Client: The target is the YgiT-type zinc finger domain-containing protein from Paenibacillus, and the binder is a designed miniprotein.
Target sequence: MALNSDSLSSLNLTEEELIMLKIKAAMYTNGDTQEYIKGLILSDKRSVPDYKAYCTSCHDVKEMISVNRNEEFILSECESSMRVVVESVPKHKCSKCGSITSNMKLSAAIEEALETKLPNMRSDEKIPFQVLVS
Starting binder sequence: QLTPDRRTIIRDEDSDTYDTIYRFRLSDGSILYVNIHFDEDGDPFVQFEDGPYYPPDDEGTVEYENYRVTLDEDDNAYLQELN

This is the structural model for those sequences.
């Protein structure tokens, strides 16, 4: 992804945010805003936060507590299927009823990451989540 | 009426709930994800992208924005783009 001046306008940054981006890029990547942003993405090691999300068991928005769970993905495409266990996936647990909630955005992104690795993986393999995101 | 080009079943270890994520290629070439979440009782809830969850009606159908999803007797999902 290229983040030149046209790309930056699509992000809807404020004037102050654009100035800060220029300053940060000058400091860390000699003015290369694309490299600065790529570096942030690759270096982000923040803990997954608790947040509010819909609980399908409570049928309402609840406080969700971050937990790590092993998740089995059974991918089916064009009559073929593959089973992979992704270990330590960050999920969320409902603070009210304790059920583990769905996160379709994360699951779809994990599918895309697995797709890039499928030519090199055997069915029924286990892969740590950190390996997918590193 | 579109069929998905990918279906992914996601089971959490030690959970009686699961997700089935369907990927649809729309007529304009873009991709739409639809999740069918099954709760502990096996009841389905349909989510379009990051939208809300809706239970299907008596005919197995959920409409949301410009889309209609129908589940057949085998829980296969089919998508119809609405005008």
């Amino acid at each position: 992804m290229a983040l030149n001046s046209d790309s930056l306008s699509s992000l809807n940054l404020t004037e102050e945010e654009l100035i800060m981006l220029k300053i940060k890029a000058a400091m860390y990547t000699n003015g290369d805003t694309q490299e600065y942003i790529k570096g942030l993405i690759l270096s982000d090691k923040r803990s997954v936060p608790d947040y509010k999300a819909y609980c399908t068991s409570c049928h309402d928005v609840k406080e969700m507590i971050s937990v790590n769970r092993n998740e089995e993905f059974i991918l089916s495409e064009c009559e073929s299927s593959m089973r992979v266990v992704v270990e330590s996936v960050p999920k969320h647990k409902c603070s009210k009823c304790g059920s583990i909630t769905s996160n379709m955005k994360l699951s779809a992104a994990i599918e895309e990451a697995l797709e890039t690795k499928l030519p090199n993986m055997r069915s029924d393999e286990k892969i740590p989540f950190q390996v997918l995101v590193s | 009426q579109l069929t998905p080009d990918r279906r992914t079943i996601i089971r959490d270890e030690d959970s009686d709930t699961y997700d089935t994520i369907y990927r649809f290629r729309l007529s304009d070439g873009s991709i739409l994800y639809v999740n069918i979440h099954f709760d502990e009782d096996g009841d389905p809830f349909v989510q379009f992208e990051d939208g809300p969850y809706y239970p299907p009606d008596d005919e197995g159908t959920v409409e949301y924005e410009n889309y209609r999803v129908t589940l057949d007797e085998d829980d296969n999902a089919y998508l119809q783009e609405l005008n």
Everything said here about structure or binding strength comes from computer prediction, and none of it has been measured at the bench.

Client: The first round changes one binder residue on strand 3, p.His37Phe. What happens?

Consultant: Predicted affinity is lower, so the starting design remains the parent sequence. In the parent, His37 hydrogen-bonds to target Thr56 and Ser102 and rests against Thr56. Phe37 only grazes both. The likely reason is that phenylalanine's side chain cannot hydrogen-bond to these polar neighbours.

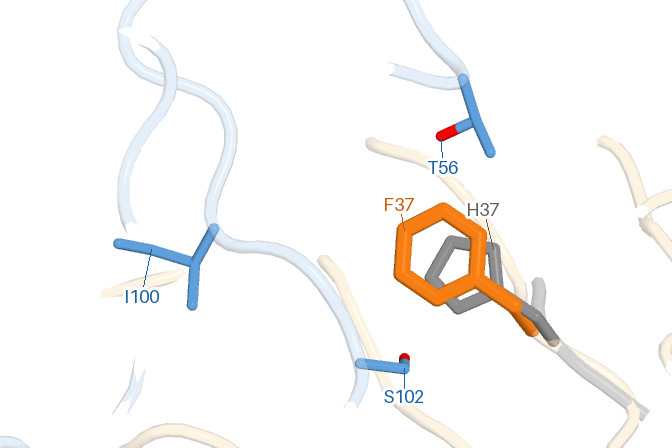
Close-up of p.His37Phe, with the old side chain in gray, the new one in orange and target Thr56, Ile100 and Ser102 in blue. Here and below, any dashes link polar atoms that lie close in one sampled model; the text counts only contacts that most of the models share.

Client: Next is a group: p.Arg6Lys/p.Asp19Pro/p.Arg23Pro/p.Phe48His. Arg6 is on strand 1, Asp19 and Arg23 are on strand 2, and Phe48 is in a loop.

Consultant: Predicted binding is far weaker, and the parent sequence stands. The model finds no dependable placement for this variant, so there are no new contacts to read. The parent has Arg6 in salt bridges with target Glu77, Glu111 and Glu115, and Asp19 hydrogen-bonded to Ser102. Two prolines may well disturb strand 2, since proline has no backbone NH to offer, but the group cannot show which substitution matters.

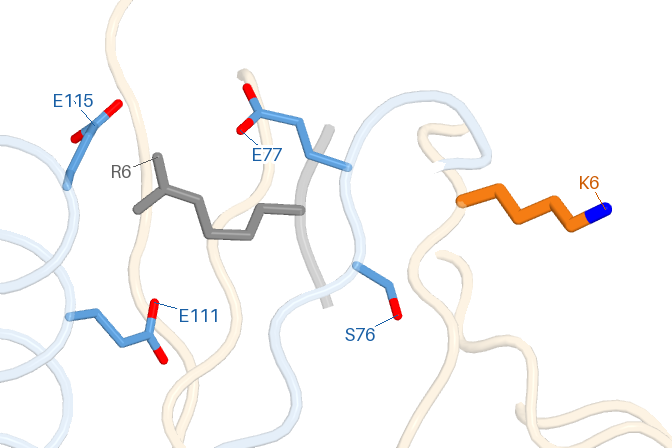
Close-up of p.Arg6Lys, laid onto the earlier design's pose, with target Ser76, Glu77, Glu111 and Glu115.

Client: What does p.Phe45Tyr do on strand 4?

Consultant: It gives lower predicted affinity, and the parent sequence is kept. Tyr45 still sits against target His59, just as Phe45 does. Elsewhere, binder Asp12 loses its packing against target Glu71. Those contacts don't really explain the drop.

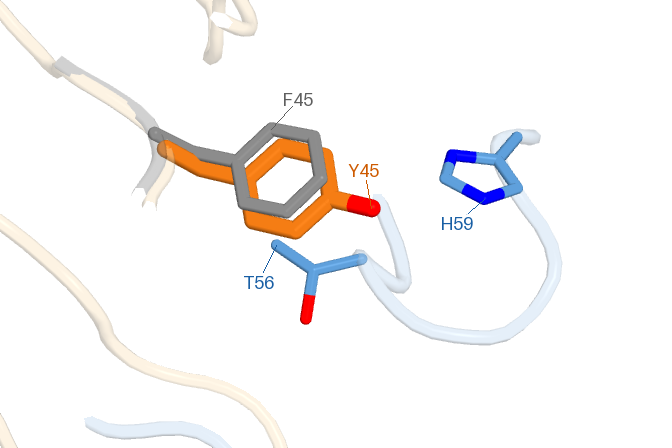
Close-up of p.Phe45Tyr, with target Thr56 and His59.

Client: Now p.Arg7Thr/p.Thr8Asp/p.Ile9Val/p.Phe48Tyr, three neighbours on strand 1 plus the loop residue.

Consultant: Far weaker predicted binding, with no reliable pose, so the parent sequence is unchanged. In the parent, the backbones of Arg7 and Ile9 pair with those of target Ser76 and Ile74, while Thr8 lies against Phe73, Leu75 and Glu111 and hydrogen-bonds to Glu111. An aspartate at position 8 would bring a negative charge towards acidic Glu111, a plausible contributor, though the four changes cannot be separated.

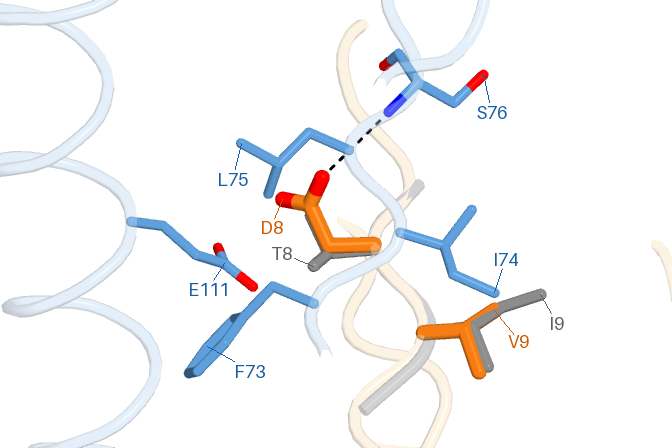
Close-up of p.Thr8Asp and p.Ile9Val, with target Phe73, Ile74, Leu75, Ser76 and Glu111.

Client: Suppose Arg6 on strand 1 changes alone, to p.Arg6Phe?

Consultant: Predicted affinity is far lower, and the parent sequence holds. Phe6 lies against target Leu75, Glu77, Glu111 and Glu115, but all three salt bridges are gone. Thr8 also loses its hydrogen bond to Glu111, and His37 its bond to Thr56. Touching the acidic side chains is probably a poor substitute for pairing with their charge.

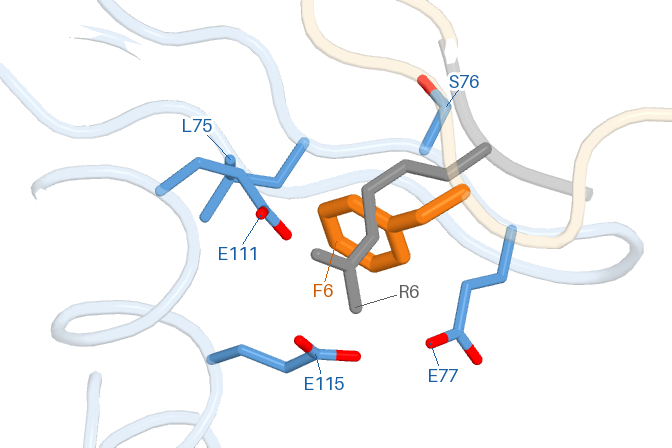
Close-up of p.Arg6Phe, with target Leu75, Ser76, Glu77, Glu111 and Glu115.

Client: In the loop after strand 1, what about p.Glu13Asp?

Consultant: Weaker predicted binding; the parent sequence stays. Glu13 lightly touches target Arg69 and Asn70, whereas Asp13 reaches only Asn70. The acid is kept but its side chain is shorter, which may cost it the approach to Arg69.

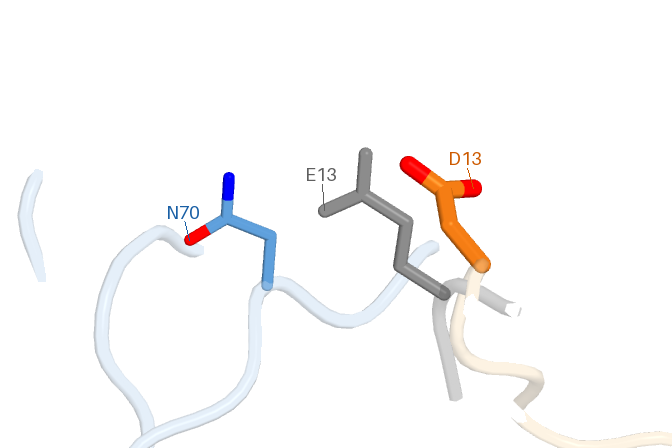
Close-up of p.Glu13Asp, with target Asn70.

Client: The next round joins p.Arg7Met/p.Glu13Ile/p.Asp19Val/p.Gln47Lys, spread over strand 1, the loop, strand 2 and strand 4.

Consultant: Predicted affinity is essentially unchanged, so the parent sequence is not replaced. Met7 keeps the backbone pairing with target Ser76. Ile13 pairs through its backbone with Asn70 and packs against Asn70, Glu71 and Val85. Val19 loses Asp19's hydrogen bond to Ser102, while Lys47 gains one to that same residue. Tyr33 also gives up its hydrogen bond to Glu112. Gains and losses perhaps offset each other, but no single substitution can be judged here.

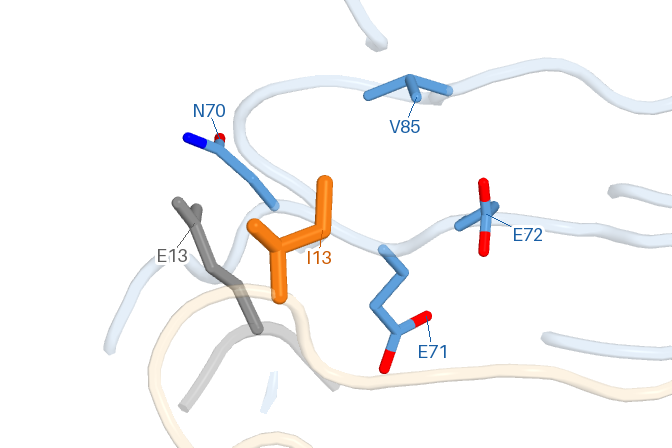
Close-up of p.Glu13Ile, with target Asn70, Glu71, Glu72 and Val85.

Client: And p.Asp5Asn/p.Ile9His/p.Asp19Val/p.Phe45Leu, two on strand 1, one on strand 2 and one on strand 4?

Consultant: Predicted binding is much weaker, and the parent sequence carries on. Again the model cannot place the binder with confidence. What the parent has at these sites is Ile9's backbone pairing with target Ile74, Asp19's hydrogen bond to Ser102 and Phe45's packing against His59; Asp5 merely brushes Glu77. Without a trustworthy pose, the cause stays open.

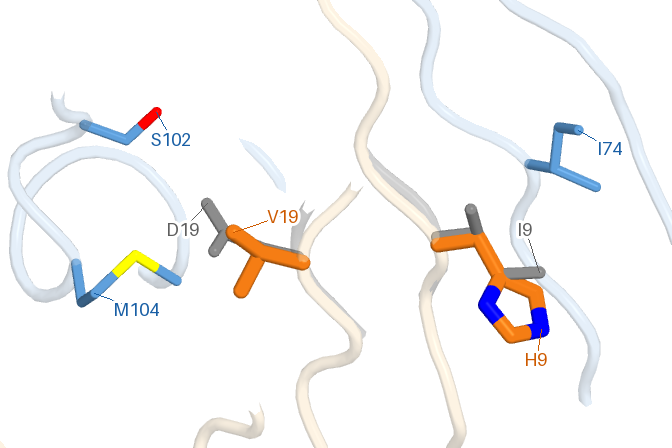
Close-up of p.Ile9His and p.Asp19Val, with target Ile74, Ser102 and Met104.

Client: Then p.Ile9Val/p.Asp12Ser/p.Asp14Met/p.Asp50Leu, on strand 1 and in loops.

Consultant: Predicted affinity falls sharply, the pose is unreliable, and the parent sequence remains. Asp12 forms a salt bridge with target Arg69 in the parent, Asp14 lies close to that arginine, and Asp50 rests against Lys105. The group removes three negative charges near basic target residues, which may contribute.

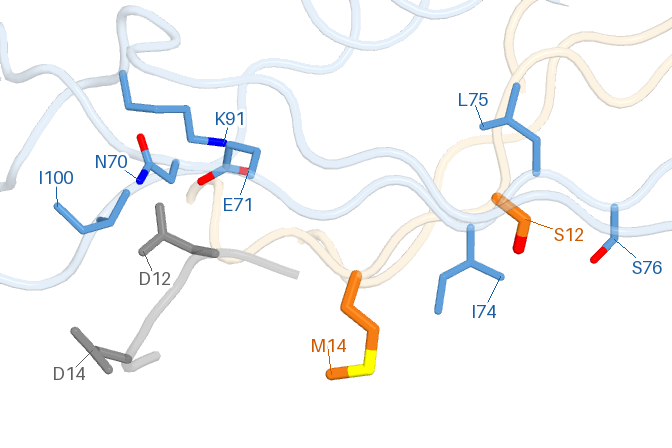
Close-up of p.Asp12Ser and p.Asp14Met, laid onto the earlier design's pose, with target Asn70, Glu71, Ile74, Leu75, Ser76, Lys91 and Ile100.

Client: What of p.Arg7Asp/p.Ile21Pro/p.Asp50Glu/p.Tyr53Lys, on strand 1, strand 2 and two loop positions?

Consultant: Much lower predicted affinity, once more without a settled pose, and no change of parent sequence. Ile21 packs against target Met104 in the parent, and Tyr53 against Tyr54 and Thr56. Proline within strand 2 is a reasonable suspect because it disrupts strand pairing, but it is not tested alone.

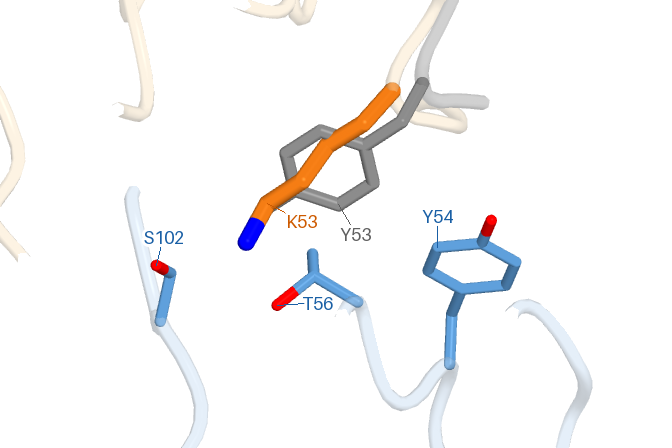
Close-up of p.Tyr53Lys, laid onto the earlier design's pose, with target Tyr54, Thr56 and Ser102.

Client: Now p.Arg11Glu/p.Glu13Leu/p.Phe45Val/p.Asp50Ser. Arg11 is on strand 1, Phe45 on strand 4, and the others are in loops.

Consultant: Predicted binding is far weaker, so the parent sequence stays. Arg11 has a salt bridge with target Glu72. Glu11 keeps the backbone pairing there but sets two negative charges near each other, a likely penalty. Leu13 gains packing against Asn70, Glu71 and Val85, yet Val45 has no steady contact and Ser50 only skims Met104 and Lys105. The share owed to each change is unknown.

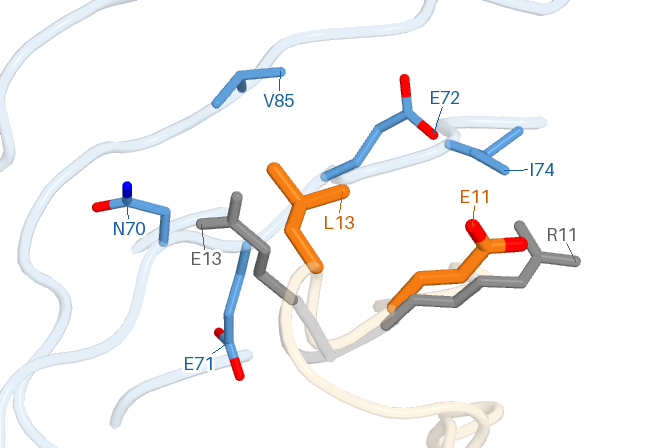
Close-up of p.Arg11Glu and p.Glu13Leu, with target Asn70, Glu71, Glu72, Ile74 and Val85.

Client: A single change on strand 2: p.Ile21Leu?

Consultant: Predicted affinity is higher, and this variant becomes the parent sequence. Ile21 packs against target Met104 only; Leu21 meets Met104, Ser107 and Ala108. Tyr33 and Asp50 lose some packing, against Met104 and Lys105. Leucine's differently branched side chain probably suits this helix surface better, as the two residues are equally greasy and equal in size.

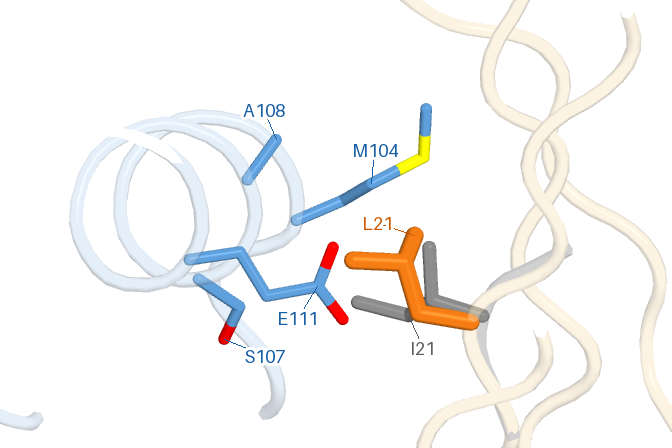
Close-up of p.Ile21Leu, with target Met104, Ser107, Ala108 and Glu111.

Client: With Leu21 in place, the next group is p.Arg11His/p.Asn35Arg/p.Glu40Tyr/p.Phe48Leu, on strand 1, strand 3 and two loop positions.

Consultant: Binding is predicted to be far weaker, and the Leu21 parent sequence is retained. His11 still hydrogen-bonds to target Glu72, and Arg35 gains hydrogen bonds to Ser102 and Ser107. Against that, Tyr40 loses Glu40's hydrogen bond to Ser57, Arg7 loses its backbone pairing with Ser76, and Asp12 trades its salt bridge with Arg69 for one with Lys91. Such a mixed picture does not account for so large a fall.

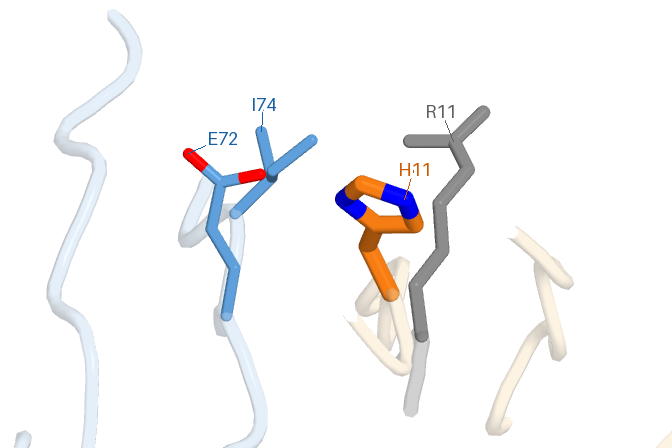
Close-up of p.Arg11His, with target Glu72 and Ile74.

Client: And p.Arg11Lys/p.Asp14Glu/p.Ser15Gly/p.Phe38Val, on strand 1, at two loop positions and on strand 3?

Consultant: Predicted binding is stronger, and all four substitutions enter the parent sequence. Lys11 keeps the backbone pairing with target Glu72 and packs against Ile74, though Arg11's salt bridge is lost. Glu14 preserves Asp14's salt bridge with Arg69. Nearby, Glu13 now packs against Arg69 and its side chain hydrogen-bonds to the backbone of Asn70, while Asp12 lets go of Arg69. Positions 15 and 38 have no steady target contact before or after. The improved contacts around Glu13 may help, but the credit belongs to the group.

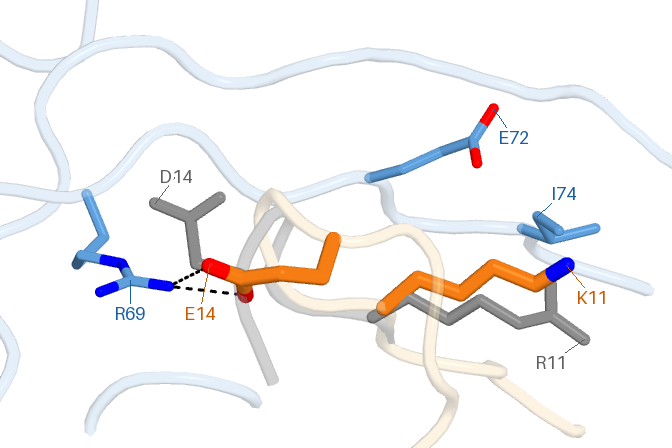
Close-up of p.Arg11Lys and p.Asp14Glu, with target Arg69, Glu72 and Ile74.

Client: On strand 3 of that new parent, what does p.Tyr33Ala do?

Consultant: Predicted affinity is lower; the parent sequence is unchanged. Tyr33 packs against target Ala108 and hydrogen-bonds to Glu112, and Ala33 does neither. Arg23 also shifts its salt bridge from Glu77 to Glu111, and Tyr18 loses Ile100. Alanine is probably too small to fill the space and has no hydroxyl to bond with.

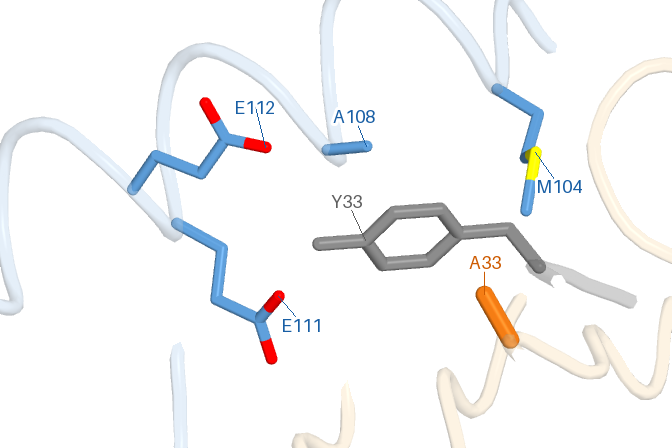
Close-up of p.Tyr33Ala, with target Met104, Ala108, Glu111 and Glu112.

Client: Position 37 again, this time p.His37Arg?

Consultant: Weaker predicted binding, and the histidine stays in the parent sequence. Arg37 packs against target Ser102 but loses the hydrogen bonds to Thr56 and Ser102, the same pair that phenylalanine gives up. Losing them is the likeliest cost, even for a polar replacement.

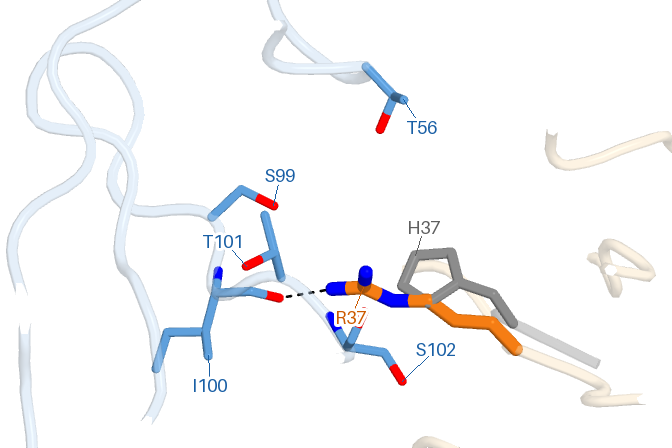
Close-up of p.His37Arg, with target Thr56, Ser99, Ile100, Thr101 and Ser102.

Client: Next, p.Glu13Thr/p.Tyr18Gln/p.Asp19Asn/p.Leu21Lys, one loop residue and three on strand 2.

Consultant: Predicted affinity drops a long way, and the parent sequence is kept. Tyr18 hydrogen-bonds to target Glu71 and Lys91 and packs against Glu71 and Ile100; Gln18 has no steady contact. Asn19 hardly meets Ser102, Thr13 keeps Asn70 but not the salt bridge with Arg69, and Lys21 gains one with Glu111 while giving up Ala108. One new charge pair probably cannot repay those combined losses.

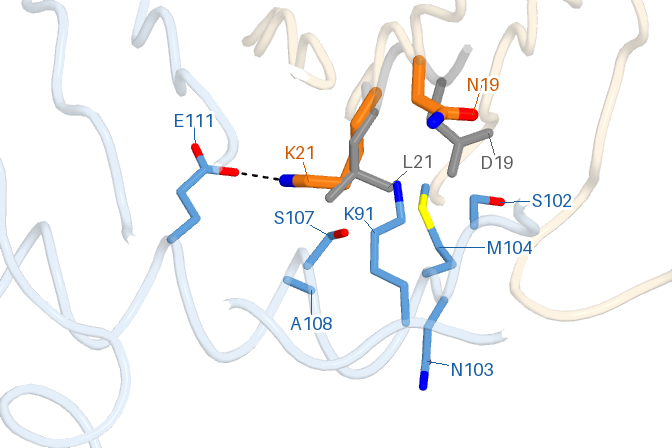
Close-up of p.Leu21Lys and p.Asp19Asn, with target Lys91, Ser102, Asn103, Met104, Ser107, Ala108 and Glu111.

Client: What about p.Arg23Val, also on strand 2?

Consultant: This one lowers predicted affinity, leaving the parent sequence as it is. Arg23 forms a salt bridge with target Glu77, and Val23 finds no steady partner. Arg6 loses its own salt bridge with Glu77, and Thr8 its hydrogen bond to Glu111. Valine carries no charge to answer the acidic target surface, which fits the result.

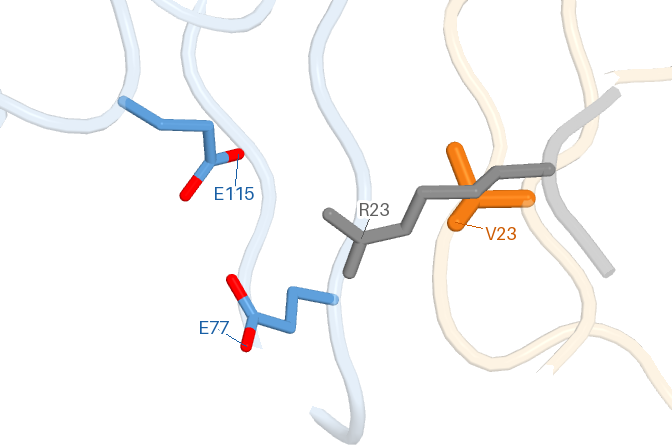
Close-up of p.Arg23Val, with target Glu77 and Glu115.

Client: And p.Leu21Ile, which puts the original residue back on strand 2?

Consultant: Predicted binding is weaker, so Leu21 stays in the parent sequence. Ile21 keeps target Met104 but loses Ser107 and Ala108. Tyr33 and Asp50 regain packing against Met104 and Lys105, apparently not enough to compensate. The result mirrors the earlier exchange, again suggesting that side-chain shape matters here.

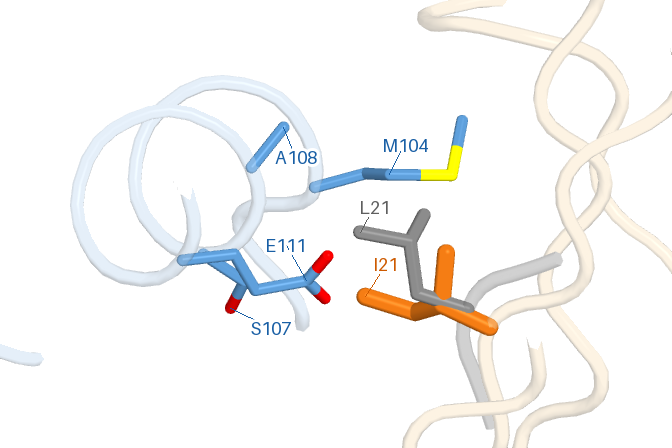
Close-up of p.Leu21Ile, with target Met104, Ser107, Ala108 and Glu111.

Client: Which design is best overall?

Consultant: The current parent sequence, carrying p.Arg11Lys/p.Asp14Glu/p.Ser15Gly/p.Ile21Leu/p.Phe38Val. Its predicted affinity is far higher than the starting design's.
Final binder sequence: QLTPDRRTIIKDEEGDTYDTLYRFRLSDGSILYVNIHVDEDGDPFVQFEDGPYYPPDDEGTVEYENYRVTLDEDDNAYLQELN

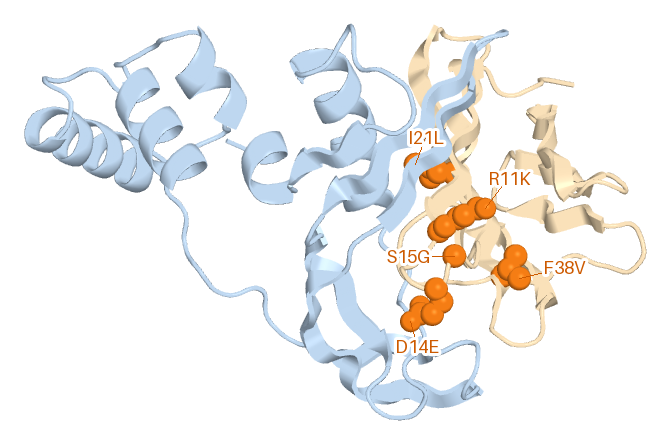
The whole final complex, with the target in pale blue, the binder in pale orange and the side chains that differ from the start as orange spheres.

Client: What, then, does this target want from a binder?

Consultant: The predictions favor positive charge facing target Glu77, Glu111 and Glu115. Arginine serves at positions 6 and 23, and an uncharged side chain at either one lowers predicted affinity. Lysine at 6 appears only within a group, so it remains unresolved.

Position 21 needs a greasy side chain that covers Met104, Ser107 and Ala108. Leucine is favored over isoleucine in both directions; lysine and proline appear only in groups that fare badly. Beside it, Tyr33 supplies bulk and a hydrogen bond to Glu112, and His37 supplies hydrogen bonds to Thr56 and Ser102 that neither phenylalanine nor arginine replaces.

Near Arg69, acids look suitable at 13 and 14. Glutamate beats aspartate at 13 in the starting design, although isoleucine there belongs to a group with no net change. At 11, lysine is part of an improved group, while glutamate and histidine belong to groups that do much worse. Strand 1 also pairs its backbone with the target strand at Ser76, Ile74 and Glu72, so its shape is worth preserving.

Tyr18, with its contacts to Glu71, Lys91 and Ile100, Asp19 at Ser102 and Asp50 at Lys105 all look useful, but they are changed only in groups, so their individual worth is uncertain. The cautious course is to avoid stripping arginines from the acidic patch, adding acids beside it, placing prolines in strand 2, or trading hydrogen-bonding side chains for ones that merely touch. The warnings about acids and prolines rest on grouped changes alone.